# Editing a nanobody against a FeoA family protein

The target is a FeoA family protein from Massilicoli timonensis.

Target sequence: MRADELASGACAKIAKIDVPAKLHDHFFHQGIYAGAKICFLRCAPLHDPLLFEIEGIFFAIRRKDAHQILLKE

Starting nanobody, numbered sequentially rather than by an antibody scheme: QVQLQESGGGLVQPGGSLRLSCAASGDTSNILLAGWYRQSPGKQRELVATIVVDGGNGHVYSVKGRFTISRENAKNAWYLQMNSLKPEDTGVYYCHASLSGSGNSWGQGTQVTVSS

Structure prediction before any mutation:
Amino acid sequence: MRADELASGACAKIAKIDVPAKLHDHFFHQGIYAGAKICFLRCAPLHDPLLFEIEGIFFAIRRKDAHQILLKE
Amino acid sequence: QVQLQESGGGLVQPGGSLRLSCAASGDTSNILLAGWYRQSPGKQRELVATIVVDGGNGHVYSVKGRFTISRENAKNAWYLQMNSLKPEDTGVYYCHASLSGSGNSWGQGTQVTVSS
Repeated sequence: MRADELASGACAKIAKIDVPAKLHDHFFHQGIYAGAKICFLRCAPLHDPLLFEIEGIFFAIRRKDAHQILLKE
Repeated sequence: QVQLQESGGGLVQPGGSLRLSCAASGDTSNILLAGWYRQSPGKQRELVATIVVDGGNGHVYSVKGRFTISRENAKNAWYLQMNSLKPEDTGVYYCHASLSGSGNSWGQGTQVTVSS
């Protein structure tokens, strides 16, 4: 399951970020990393971006980018 | 890359008001969400207010009742109006931006002290 597939109000743990390995440190520094708890809050009025909370911080993430975030079941 | 700079912090008496400003510079076209967090002594950093910035419009998604977030589109700036301040509002206030494809950016913080 991917982050853009979460139901409104649902939370899961990040399994991995499906990007080239050289980009993993960038995501980690920004607070998006394997093991972090991610919750989908809602979409913006125009249905993109999606609003998430990751470990207490709010992120607005485009659907295409959220699709790169794999979730644990 | 986006750089954020806060201003407007300071010492104020209980019941007073402050207006915090955040100026954004650099590649600001990728900002999708702007907000304010605070960290009080002995506590974890907490959200104060946030606004989703999409296509030049802003939509408020979280606001503390005495505090109002606003955005100035032409200057890539946003503001936190804090009214009826109380001693528990004391802390370091950080502006925050969430960026398309880049995660987020933080300011250095501005001290707000509410004391008699």

Every structure and binding outcome here comes from prediction, and none has been measured.

## 1. Position 52

Changing V to P at position 52, in CDR2, brings a large predicted loss against the starting design, our first baseline. V52 only grazes target A44, yet the variant cannot be placed reliably on the target. Proline may distort the loop by restricting its backbone and removing an amide hydrogen.

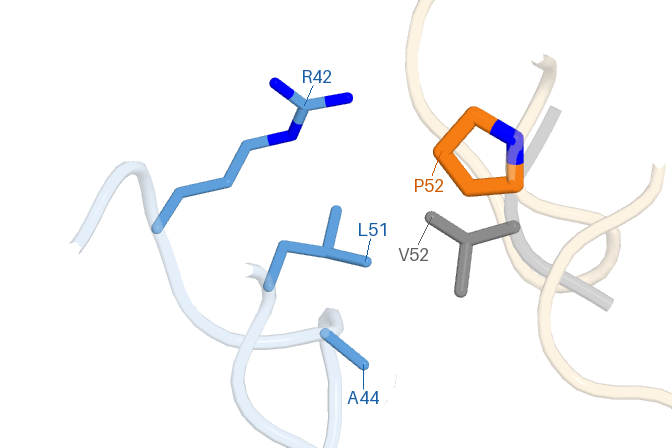
V to P at position 52, with the old side chain gray, the new one orange, and target R42, A44 and L51 blue. Each close-up shows one of several predicted models, with close polar atoms joined by dashes; the text follows the consensus of the predictions, so the two can differ.

## 2. Position 98

Predicted affinity decreases with S to T at position 98, in CDR3. The serine lies against target F59 and hydrogen-bonds to the backbone of target A60. Threonine keeps a hydroxyl but gives no dependable complex, which suggests little room for its extra methyl group.

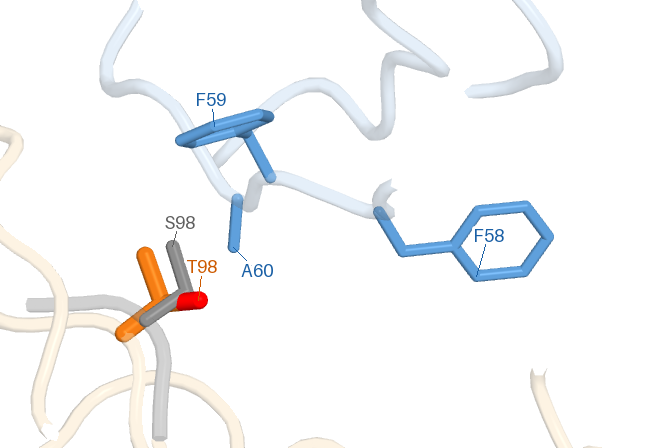
S to T at position 98, beside target F58, F59 and A60.

## 3. Positions 33 and 98

This variant pairs L to M at position 33, in CDR1, with S to K at position 98, and the predicted loss is large. In the baseline, L33 rests on target F58 and A60, close to where S98 sits. No convincing binding mode remains. Either longer side chain could crowd this patch, and their effects cannot be separated.

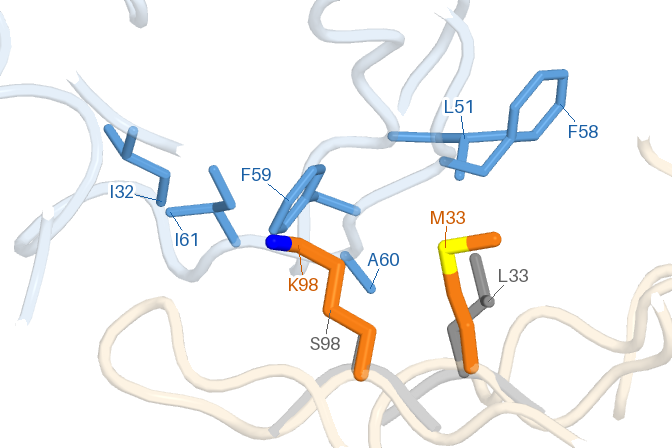
L to M at position 33 and S to K at position 98, overlaid on the baseline pose with target I32, L51, F58, F59, A60 and I61.

## 4. Position 100

With S to R at position 100, in CDR3, predicted affinity decreases. S100 lightly touches target R62 and D65, while the variant's placement is uncertain. Repulsion from R62 may outweigh any attraction to D65.

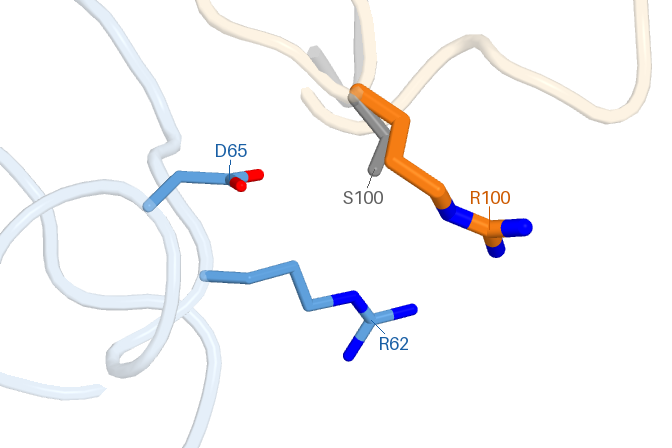
S to R at position 100, overlaid on the baseline pose near target R62 and D65.

## 5. Positions 33 and 104

Combining L to Q at position 33 with N to L at position 104, in CDR3, gives a predicted loss. N104 hydrogen-bonds with target Q30 and leans on target F59; the variant has no reliable pose to compare. Glutamine brings polarity to a hydrophobic contact, and leucine removes a side-chain amide, so either could be responsible.

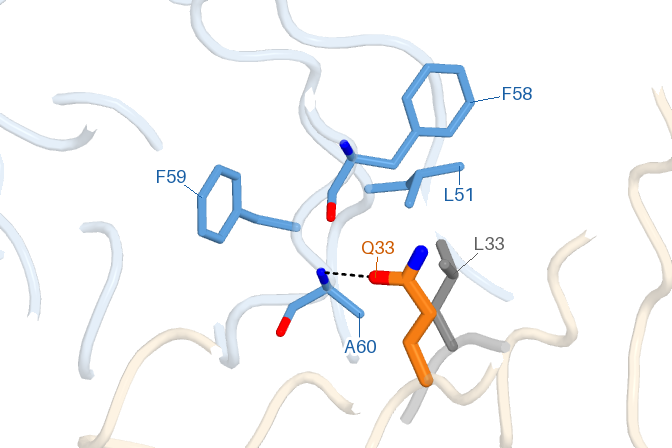
L to Q at position 33, with target L51, F58, F59 and A60.

## 6. Position 100

The edit S to E at position 100 yields a predicted gain and becomes part of the baseline. Where serine hardly reaches the target, glutamate lies along target R62 and forms a salt bridge with it. Taken with the arginine result, this points to a preference for negative charge here.

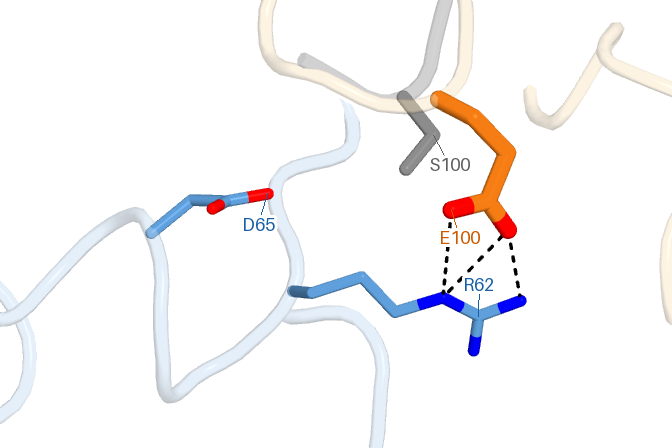
S to E at position 100, near target R62 and D65.

## 7. Position 101

Next comes G to Y at position 101, in CDR3, and predicted affinity decreases. A faint contact with target D65 gives way to a faint one with target H26. The ring finds no real packing, and the loop may miss glycine's small size.

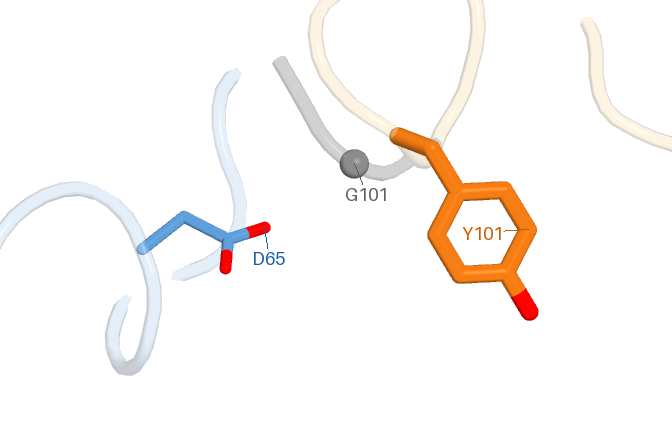
G to Y at position 101, with target D65.

## 8. Position 102

Predicted affinity is essentially unchanged by S to N at position 102, in CDR3, so serine stays. S102 brushes several target residues, including F27 and D65, whereas asparagine packs against D65 and hydrogen-bonds to it. Binder L33 also shifts from target A60 to F59. The new bond may only repay the cost of displacing water.

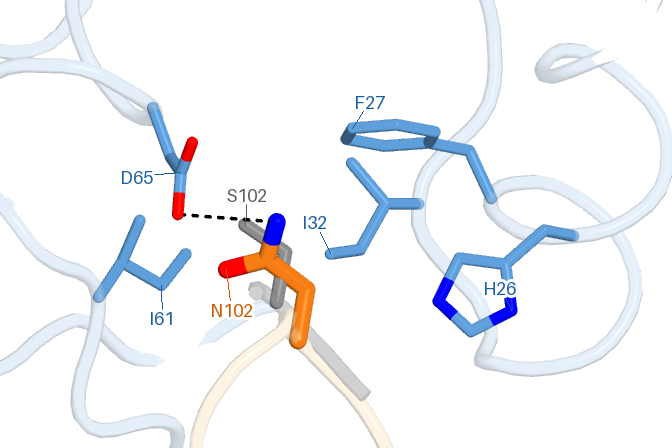
S to N at position 102, among target H26, F27, I32, I61 and D65.

## 9. Position 54

Changing D to A at position 54, in CDR2, produces a large predicted gain, and the edit is carried forward. The aspartate skims target A44, D48 and P49; alanine skims A44, P49 and R62. Nearby, binder G55 gains a backbone-to-backbone hydrogen bond with target L46, while binder L33 trades target A60 for F59.

Removing a negative charge near D48 plausibly lets CDR2 settle against the target loop. The L33 shift is a less likely cause, since it also appears in variant 8 without benefit.

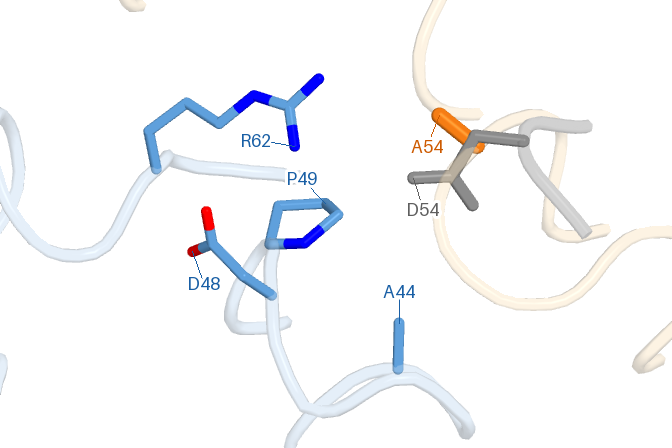
D to A at position 54, with target A44, D48, P49 and R62.

## 10. Position 33

A large predicted loss follows from L to T at position 33. The baseline leucine contacts both target F58 and F59, and with threonine no trustworthy complex emerges. A shorter, polar, branched side chain probably cannot cover those rings as leucine does.

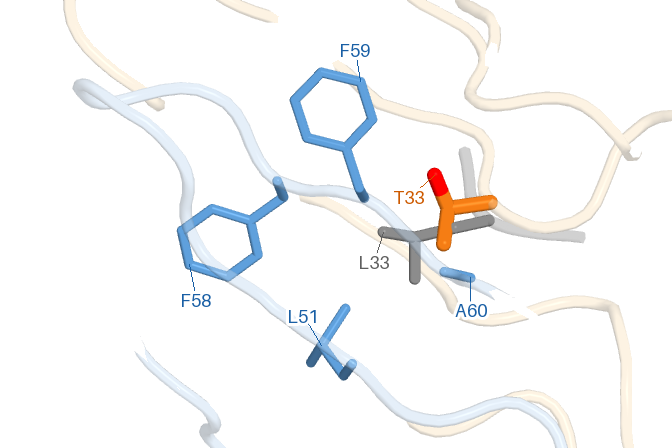
L to T at position 33, beside target L51, F58, F59 and A60.

## 11. Positions 103 and 104

Two CDR3 edits come together, G to R at position 103 and N to Q at position 104. Predicted affinity increases, and both join the baseline.

Glycine only grazes target Q30, whereas arginine rests against both H26 and Q30 on the target helix. Q104 keeps the packing on target F59 and the two backbone-mediated hydrogen bonds with Q30, though a third bond to Q30 disappears, as does binder S102's packing on target F27. The added arginine surface is a plausible explanation, but neither edit is tested alone.

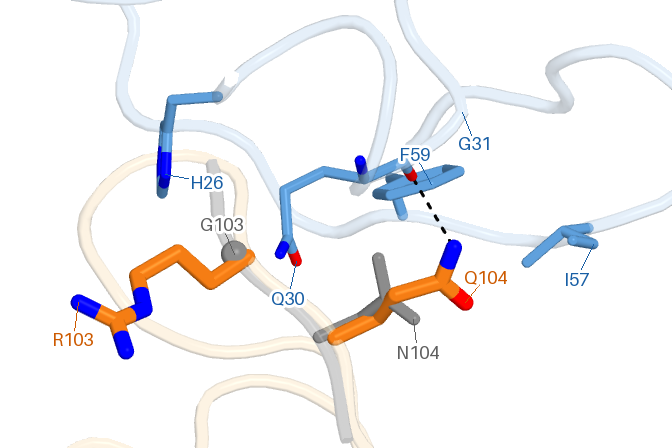
G to R at position 103 and N to Q at position 104, with target H26, Q30, G31, I57 and F59.

## 12. Position 53

The edit V to I at position 53, in CDR2, leaves predicted affinity about level and is not kept. Neither residue makes a lasting contact with the target, so the extra carbon appears to have nothing to engage.

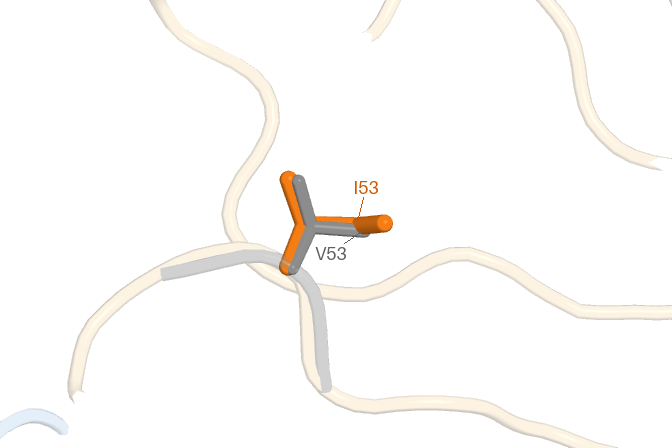
V to I at position 53, with no target residue near enough to draw.

## 13. Position 101

With G to K at position 101, predicted affinity holds steady, and the baseline stands. Glycine lightly touches target H26 and D65. Lysine only brushes D65, without a salt bridge, and binder L33 loses its packing on target F59. A flexible side chain seems easier to accommodate here than tyrosine's ring.

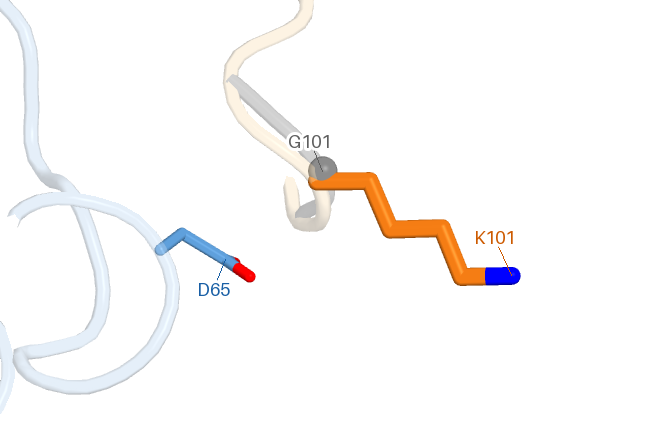
G to K at position 101, near target D65.

## 14. Position 96

Predicted affinity decreases sharply with H to D at position 96, in CDR3. The histidine makes only glancing contact with target I57 and F58, too little to explain why the variant has no reliable placement. A carboxylate beside these hydrophobic residues may be costly, or histidine may support the binder's own loop.

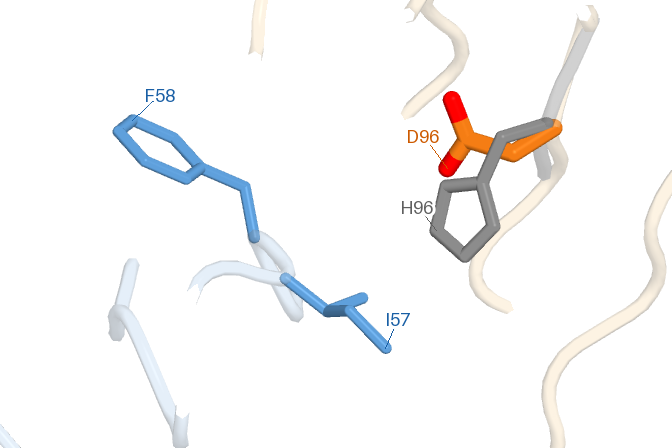
H to D at position 96, overlaid on the baseline pose with target I57 and F58.

## 15. Positions 33 and 99

Pairing L to D at position 33 with L to Y at position 99, in CDR3, causes a large predicted loss. L33 covers target F58 and F59, while L99 just reaches target A60; the variant's binding mode is unresolved. Charge against the two rings is the likelier problem, given variant 10, although tyrosine may contribute.

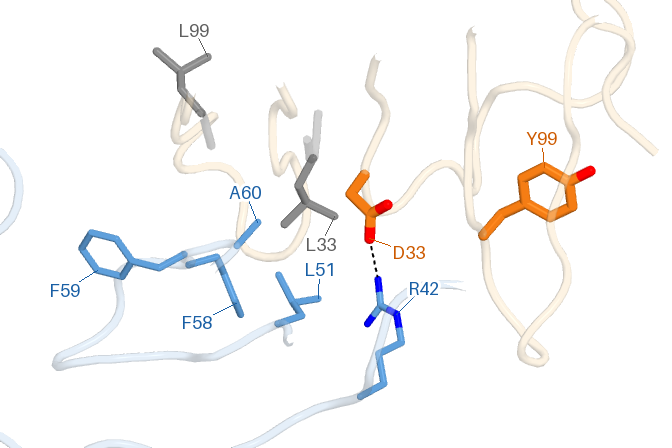
L to D at position 33 and L to Y at position 99, with target R42, L51, F58, F59 and A60.

## 16. Positions 56 and 98

Here G to R at position 56, in CDR2, accompanies S to R at position 98, and predicted affinity decreases steeply. G56 sits at the edge of target P45 and L46, and S98 bonds to the target backbone at A60. The variant gives no credible complex. Crowding at 98 would fit the threonine and lysine variants, but an arginine at 56 could also disturb CDR2.

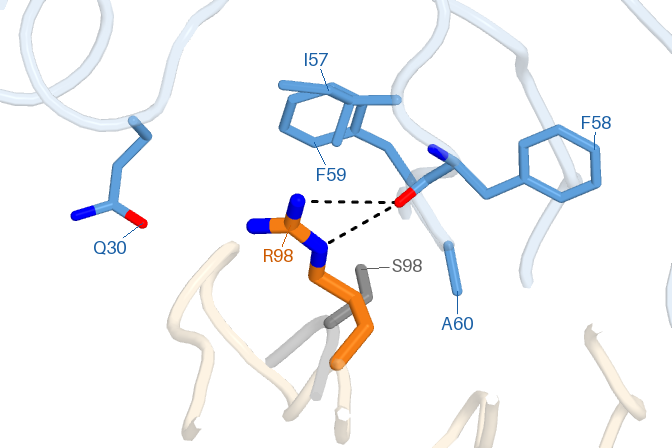
S to R at position 98, with target Q30, I57, F58, F59 and A60.

## The resulting design and what the target favors

The best design is variant 11, a large predicted gain over the start, with a confidently modelled interface. It carries D to A at position 54, S to E at position 100, G to R at position 103 and N to Q at position 104.

Final sequence: QVQLQESGGGLVQPGGSLRLSCAASGDTSNILLAGWYRQSPGKQRELVATIVVAGGNGHVYSVKGRFTISRENAKNAWYLQMNSLKPEDTGVYYCHASLEGSRQSWGQGTQVTVSS

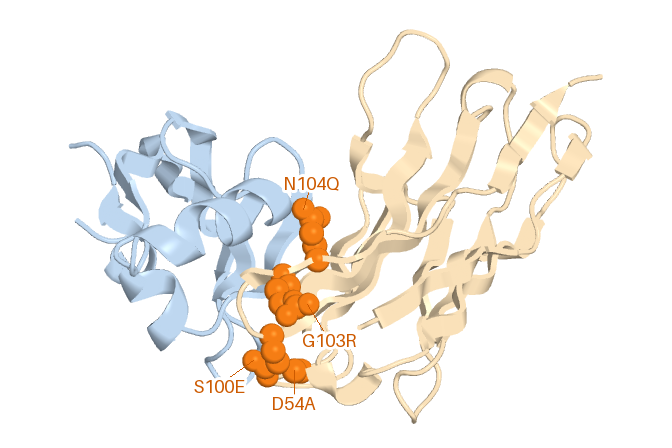
The final complex, with the target pale blue, the binder pale orange and side chains that differ from the start as orange spheres.

The predictions favor hydrophobic cover for the target strand from I57 to A60. Binder L32 and L33 supply it along with framework residues Y37, L47, Y61 and W106, though only L33 is varied here. Binder Y37 and a small serine at 98 add hydrogen bonds to that strand's backbone.

Around this core, the favored binder has glutamate at 100 facing target R62, and the R103 and Q104 pair against the target helix at H26 and Q30. It also has a small, neutral residue at 54, with neighboring G55 bonded to the backbone of target L46.

The predictions argue against polar replacements for binder L33, anything larger than serine at 98, proline at 52, aspartate at 54 or 96, arginine at 100 and tyrosine at 101.